The target is an SMI1/KNR4 family protein from Streptomyces.

Target sequence: MKLFRKPRVYPEGPFWSVYARLVDEGFVDDRQSQGLTESAIEEISRDQGVLLVPQYADFLRCMGAGSGRTLIGETIFHPAVLGIRANAEAMCAEFGIDCDFRDALFVASHQGYIYYYVDLRDGGVHCLTEDSVGAVRVADSFSAFLYDFVKSA

Starting minibinder: MEAELLERVQEGKIVEQRYRMETPKGILEFIVSYEDARGRPFDPEKDTGRSVTVEFKNGIIRQVPADKNLFENIAALAEEVE

The predicted pose of the binder on its target:
């Protein structure tokens, strides 16, 4: 058997554990991952109006500008992710969805009618759609969400 | 700012559209990729809240918001990645 590459040593943490798995399983090409500067990460925090959870900040440092063709069709990378909260709020206003987003960090959307946010109080990820009565919890953390999101895309 | 669509291909749900655009700095060519989720051609003015993936000639790939400023944003990004 030939080794195509040596495993890389990643920092500790829930994001990095998921990232290593995604790379090992062939869903992410580490060579194509492009992280954001701290300045761009702060731009996202300002755009959302909240502090970023550590797992999401690690994602942004690692692959926040993209990772090749990973997640084509999903809005999750800079600069496309800028304005995602405003888009979600506009959708809720249009469809009469009454949600309180004071403790929400929006991280991804699908086609502009499904939005995902982290609840800053407990770290859980919730899914909001244009036809929902309210958000539904879909993951216990951003990292768990990311693993499922990349594999199901 | 306007771009000329040179070719549109679709493989499954992924659409790739190759463009040529004249900018003050010269001719820019790029590929816009997106998922065909609503059974209609992509329209930057109607598809707010969506994004597209742009591949530049040097192989750099970026995700760009889909709105009325799409091609202007692509031109600005091209200056940064080249």
């Amino acid at each position: 058997m030939k080794l195509f590459r040596k495993p890389r040593v990643y920092p500790e943490g829930p994001f990095w554990s998921v990232y290593a798995r995604l790379v090992d399983e062939g869903f992410v090409d580490d060579r194509q991952s492009q992280g954001l500067t701290e300045s761009a990460i702060e731009e996202i925090s300002r755009d959302q109006g909240v502090l970023l959870v550590p797992q999401y900040a690690d994602f942004l440092r690692c692959m926040g500008a993209g990772s090749g063709r990973t997640l084509i069709g999903e809005t999750i990378f800079h600069p496309a992710v800028l304005g995602i909260r405003a888009n979600a709020e506009a959708m809720c206003a249009e469809f009469g969805i009454d949600c309180d987003f004071r403790d929400a960090l929006f991280v991804a959307s699908h086609q502009g009618y499904i939005y995902y946010y982290v609840d800053l109080r407990d770290g859980g990820v919730h899914c909001l759609t244009e036809d929902s009565v309210g958000a539904v919890r879909v993951a216990d953390s951003f990292s768990a969400f990311l693993y499922d999101f990349v594999k199901s895309a | 700012m306007e771009a000329e669509l040179l070719e549109r291909v679709q493989e499954g749900k992924i659409v790739e559209q190759r463009y040529r655009m004249e900018t003050p700095k010269g001719i820019l060519e790029f590929i816009v990729s997106y998922e065909d989720a609503r059974g209609r051609p992509f329209d930057p003015e109607k598809d707010t809240g969506r994004s597209v993936t742009v591949e530049f000639k040097n192989g750099i790939i970026r995700q760009v918001p889909a709105d009325k400023n799409l091609f202007e944003n692509i031109a600005a990004l091209a200056e940064e990645v080249e």

All structures and binding effects described here are computed, and none has been measured.

## Round 1: E16Q/Q63V

The starting binder, our first reference, receives E16Q/Q63V. Its Glu16 forms a salt bridge with target Arg69, while its Gln63, on another strand, hydrogen-bonds to the backbone of target Glu74, Ile76 and Phe77 and rests against Phe77 and Ala80.

Computed binding goes down sharply, and no reliable pose emerges. Glutamine lacks the charge for a salt bridge and valine has no side-chain hydrogen-bonding group, so either loss could be responsible.

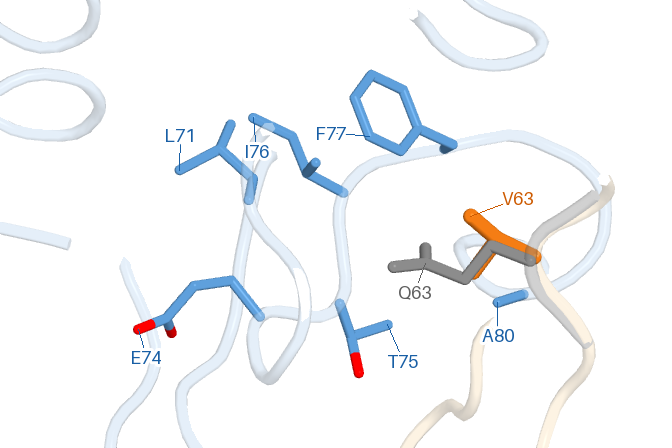
Q63V overlaid on the reference pose near target Glu74, Ile76 and Phe77, with the old side chain gray, the new one orange and target residues blue. Throughout, dashed lines are the polar contacts of just the one model drawn; the text counts only contacts that most of the models share.

## Round 2: R50Q/Q63R

R50Q changes a binder loop residue lying against target Gln111, and Q63R replaces the amide that bonds to the target backbone.

The pair comes out far behind in the prediction, with no dependable placement. Arginine can donate hydrogen bonds, but may be too long for the space glutamine fills. R50Q could also contribute.

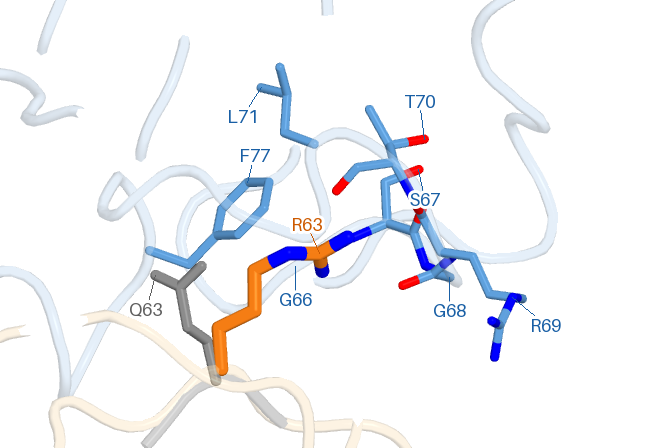
Q63R overlaid on the reference pose near target Gly68, Leu71 and Phe77.

## Round 3: R40K/E82L

R40K/E82L alters a binder loop and the C-terminus. Neither Arg40 nor Glu82 touches the target consistently.

Predicted affinity increases, and this becomes the reference. The new residues also stay clear of the target. Elsewhere, binder Ser33 settles against target Ile72, and binder Arg62 trades its hydrogen bond to target Gln34 for a packing contact. Any effect of the mutations seems indirect.

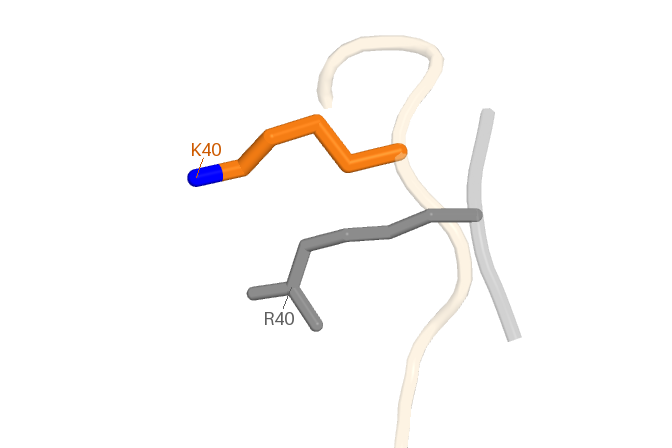
R40K, with no target residue close enough to draw.

## Round 4: E16Q/E35H

E16Q neutralizes the binder's partner for target Arg69. E35H replaces a strand glutamate that sits near another negative charge, target Glu74.

The calculation strongly disfavors the pair and cannot place it with confidence. Any relief of repulsion is apparently outweighed, whether by the missing salt bridge or by a poorly fitting histidine ring.

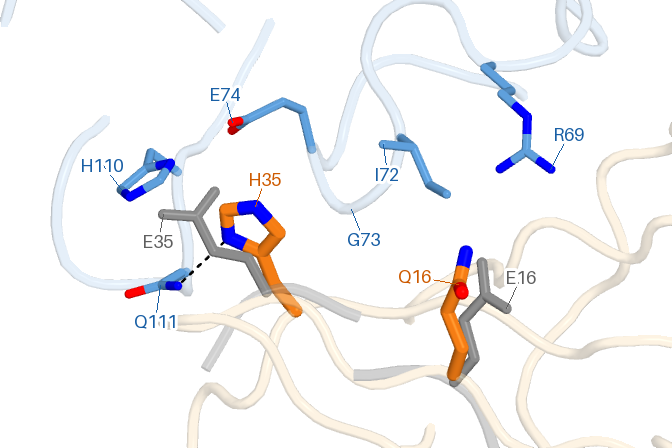
E35H and E16Q near target Arg69, Glu74 and Gln111.

## Round 5: E16D/E45D

E16D/E45D shortens two binder acids: Glu16, paired with target Arg69, and Glu45, a loop residue with no lasting target contact.

Computed binding drops steeply and the pose becomes uncertain. Both charges are preserved, so the contacts offer little explanation, and the pair does not show which mutation matters.

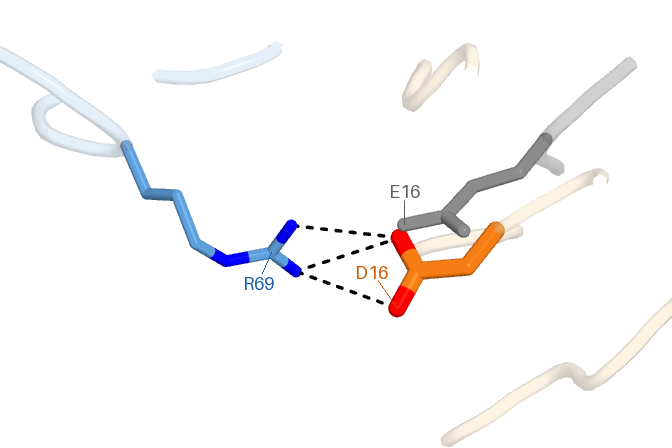
E16D beside target Arg69.

## Round 6: Q63L/V64A

Q63L/V64A changes neighbors on one binder strand. Gln63 bonds to the target loop backbone, whereas Val64 only grazes target Ala80.

This variant falls far behind in the prediction and finds no convincing pose. Leucine is roughly glutamine's size but nonpolar, so it probably leaves the target's backbone groups without a partner. The smaller residue at 64 may add to the cost.

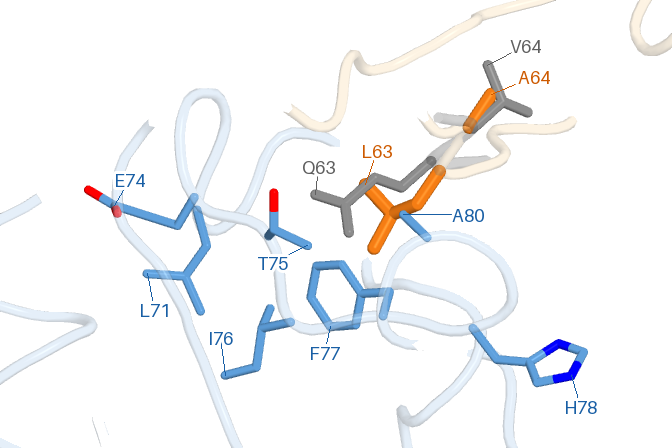
Q63L and V64A overlaid on the reference pose near target Glu74, Phe77 and Ala80.

## Round 7: E16D/D36E

E16D again shortens the acid facing target Arg69, now alongside D36E, which lengthens a binder loop residue that brushes target Gln111.

Computed binding goes up, and both mutations join the reference. Asp16 keeps the salt bridge, while Glu36 makes no regular contact. The binder's backbone gains hydrogen bonds from Glu35 to target Gln111 and from Gln63 to the backbone of target Ala80, and binder Arg62 returns to hydrogen bonding with target Gln34.

A slightly better seating may explain the gain. Aspartate evidently can work at 16, so the round 5 result seems to depend on E45D or on the combination.

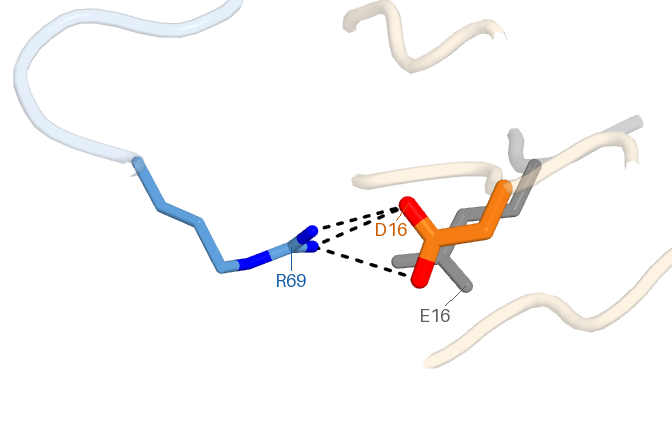
E16D and target Arg69.

## Round 8: V9T/K57P

V9T puts a polar group on the binder's first strand, and K57P puts proline in a loop. Neither original residue has a steady target contact.

Predicted affinity decreases greatly. The new residues remain off the interface, yet the pose shifts. Hydrogen bonds from binder Glu35, Ser51 and Gln63 to target Gln111, Thr75 and Glu74, respectively, disappear. Binder Arg62 and Pro65 gain packing on target Gln34 and Pro79, evidently too little to compensate. A disturbance within the binder's fold is one possible cause.

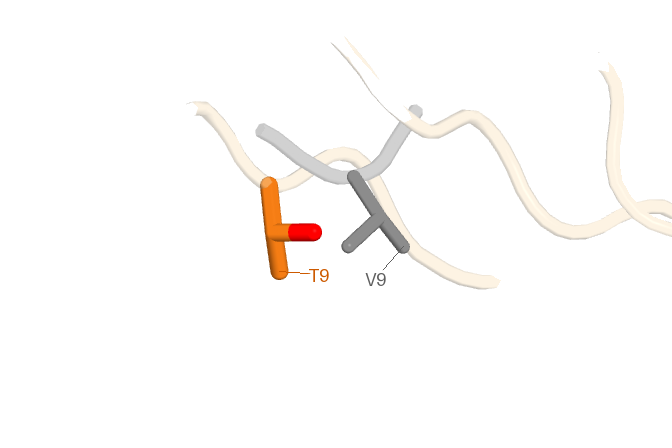
V9T, with no target residue within drawing range.

## Round 9: E35H/Q63E

E35H removes the binder charge near target Glu74. Q63E turns the amide that bonds to the target backbone into an acid.

The result is heavily disfavored by the calculation, with no trustworthy pose. Glutamate has nearly glutamine's shape but cannot donate hydrogen bonds to backbone carbonyls, which suggests that shape alone is insufficient. His35 was also present in round 4, however, and remains a suspect.

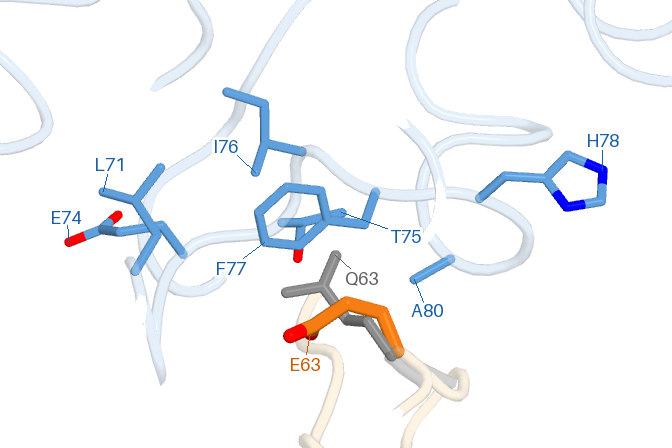
Q63E overlaid on the reference pose near target Glu74, Ile76 and Phe77.

## Round 10: I14Q/E35T

I14Q replaces a binder strand residue resting on target Ile72. E35T replaces the acid near target Glu74, whose backbone bonds to target Gln111.

Computed binding goes far down, leaving the placement unresolved. A polar glutamine is probably a poor cover for the hydrophobic Ile72, though Thr35 may share the blame.

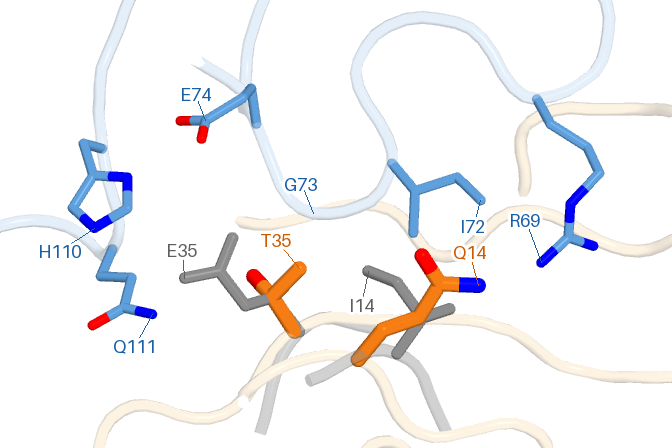
E35T and I14Q near target Ile72, Glu74 and Gln111.

## Round 11: K13R/Q63R

K13R changes a binder loop residue that just reaches target Ala153. Q63R again replaces the glutamine lying along target Glu74 to Phe77.

The prediction puts this pair far behind, without a settled pose. K13R is conservative and peripheral, so Arg63, shared with round 2, is the likelier cause.

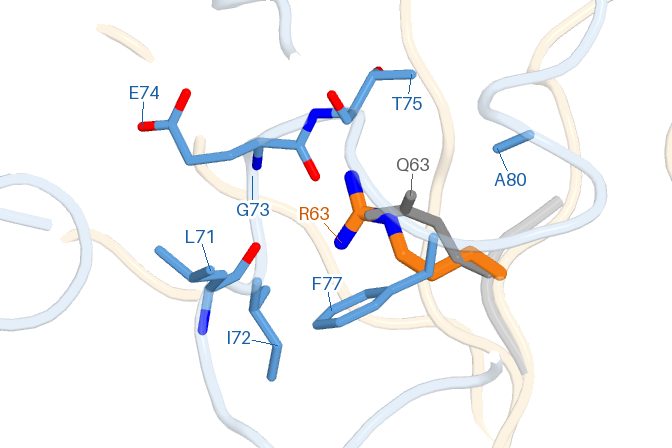
Q63R overlaid on the reference pose near target Glu74, Thr75 and Phe77.

## Round 12: K13M/Q63Y

K13M removes the charge from the binder's glancing contact with target Ala153, while Q63Y swaps the backbone-binding amide for an aromatic ring.

Predicted affinity decreases sharply, and no clear binding mode remains. Tyrosine might seem a match for target Phe77, but its rigid ring and distant hydroxyl probably cannot reproduce glutamine's hydrogen bonds.

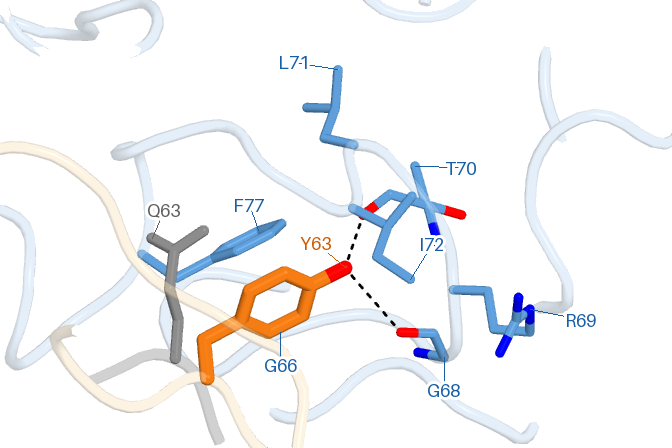
Q63Y near target Leu71, Ile72 and Phe77.

## Round 13: V32A/K57P

V32A trims a binder strand residue, and K57P reintroduces the loop proline. Neither Val32 nor Lys57 regularly contacts the target.

The calculation favors this pair, which becomes the reference. Both positions stay off the interface, but the backbone of binder Gly49 gains a hydrogen bond to target Thr75, perhaps through a small adjustment of the fold. Since proline is acceptable here, V9T or its combination with proline looks responsible for round 8.

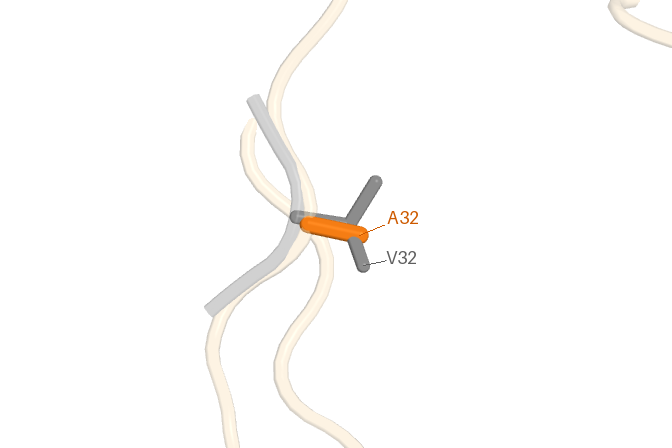
V32A, with no target residue near enough to show.

## Round 14: E35L/G49Y

E35L makes the binder position near target Glu74 nonpolar. G49Y adds a large ring to the loop glycine whose backbone bonds to target Thr75.

Computed binding goes down. Leu35 lies against target Gly73 and keeps the backbone bond to target Gln111. Tyr49 reaches target Asn87, but the bond to Thr75 is gone. The loop may need glycine's small size or flexibility, although the two mutations cannot be separated.

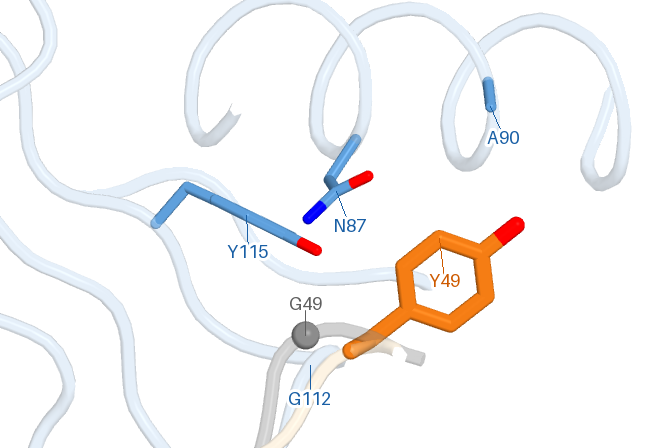
G49Y near target Asn87, Gly112 and Tyr115.

## Round 15: S33D/Q63D

S33D puts a charge on the binder residue touching target Ile72, and Q63D replaces the backbone-binding glutamine with a short acid.

The variant comes out far behind in the prediction, with no credible pose. Both mutations look chemically awkward: Asp33 would bring a charge against a hydrophobic side chain, and Asp63 lacks glutamine's reach and its donor group.

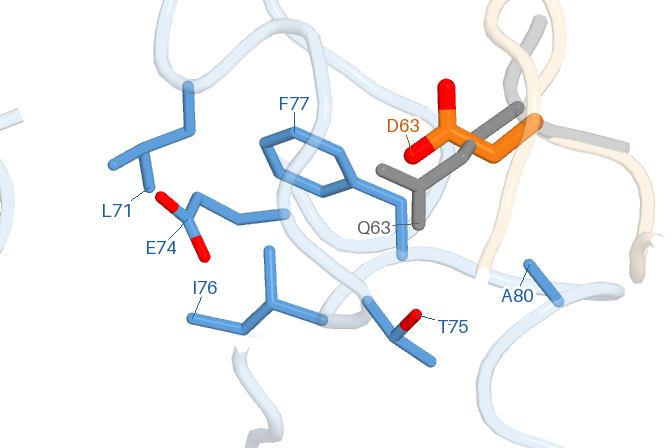
Q63D near target Glu74, Ile76 and Phe77.

## Round 16: S33M/Q63L

S33M/Q63L makes the same binder positions hydrophobic, replacing the serine on target Ile72 and the glutamine along the target backbone.

Predicted affinity again decreases greatly, and the pose is undetermined. Methionine could suit Ile72 or crowd it. Either way, as in round 6, Leu63 cannot supply the amide's hydrogen bonds, which is the simplest explanation.

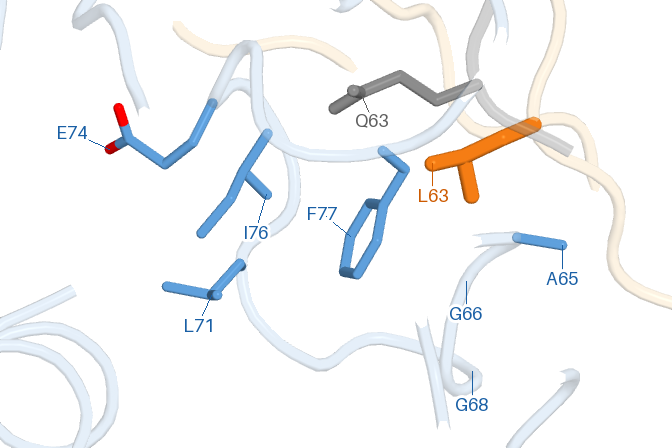
Q63L near target Leu71, Glu74 and Phe77.

## Round 17: E36D/V64T

E36D restores the binder's original aspartate where Glu36 now skims target Gln111. V64T adds a hydroxyl where binder Val64 lightly touches target Ala80.

This pair is disfavored by the calculation. Asp36 has no persistent contact and Thr64 still just reaches Ala80, so the contacts do not explain the decline.

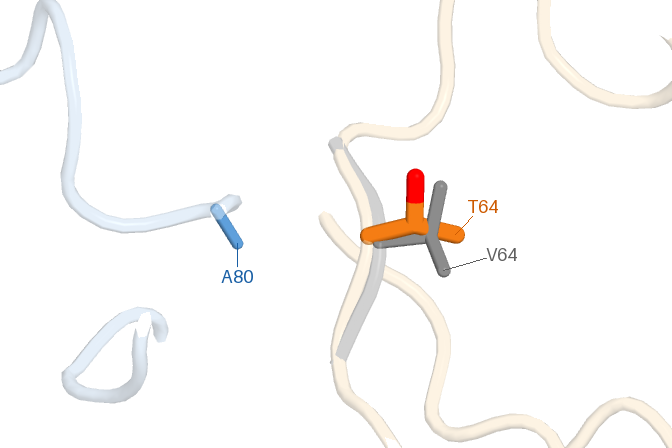
V64T beside target Ala80.

## Round 18: I14F/I61N

I14F/I61N replaces two isoleucines on binder strands: Ile14 against target Ile72, and Ile61 against target Gly68.

Computed binding is about unchanged, so the reference stays. Phe14 and Asn61 keep their respective partners, while binder Gly49 exchanges its bond to target Thr75 for one to the backbone of target Gly112. Phenylalanine plausibly preserves the nonpolar cover on Ile72, and 61 seems to accept a polar residue, though opposing effects could be cancelling.

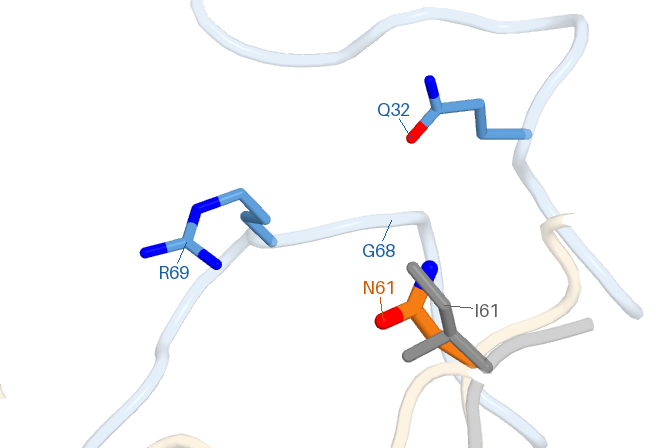
I61N near target Gln32, Gly68 and Arg69.

## Round 19: D16E/T48Y

D16E restores the longer acid opposite target Arg69. T48Y enlarges a binder loop residue that faintly contacts target Asn87 and Gly112.

Predicted affinity decreases by a large margin. Glu16 still forms the salt bridge, and Tyr48 finds no stable partner. Because glutamate served at 16 in earlier references, tyrosine disturbing the loop is a reasonable guess, but the contacts do not settle it.

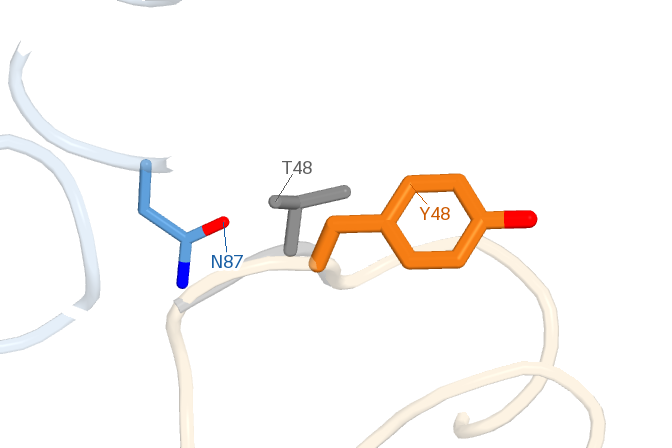
T48Y beside target Asn87.

## What the target wants

The best design is the reference from round 13, carrying E16D/V32A/D36E/R40K/K57P/E82L. It comes out far ahead of the start in the prediction, with a confidently modelled interface.

Final sequence: MEAELLERVQEGKIVDQRYRMETPKGILEFIASYEEARGKPFDPEKDTGRSVTVEFPNGIIRQVPADKNLFENIAALAEEVL

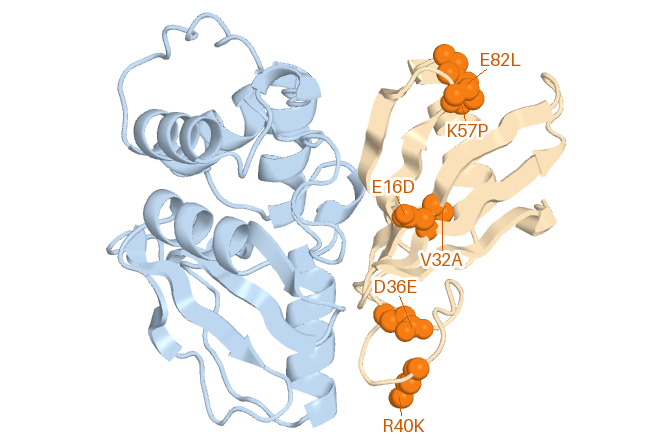
The final complex, with the target pale blue, the binder pale orange and side chains that differ from the start as orange spheres.

Above all, the predictions favor glutamine at binder position 63, where it bonds to the backbone of target Glu74, Ile76 and Phe77 and packs against Phe77 and Ala80. Every hydrophobic, aromatic or charged replacement tried loses the pose, although each comes with a second mutation.

They also favor an acid at binder position 16 for target Arg69, and a hydrophobic residue at 14 that covers target Ile72 together with the small Ser33 and Thr53. Binder Gly49 and Ser51 hydrogen-bond to target Thr75, and variants with tyrosine at 48 or 49 fall behind.

Around this center, binder Glu35, Ala37 and Arg50 meet target Gln111, and binder Arg38 lies on target Tyr113 while pairing with Glu130. Binder Ile61, Arg62 and Pro65 rest on target Gly68, Ala65 and the Pro79/Ala80 pair, respectively. Glu35 looks unfavorable beside target Glu74, yet no variant replacing it comes out ahead.

The computed gains all come from pairs that preserve these chemistries and change peripheral positions or the length of an acid. The predictions therefore favor exploring outside the main contacts, while avoiding loss of the amide at 63, the charge at 16 or the nonpolar contact at 14.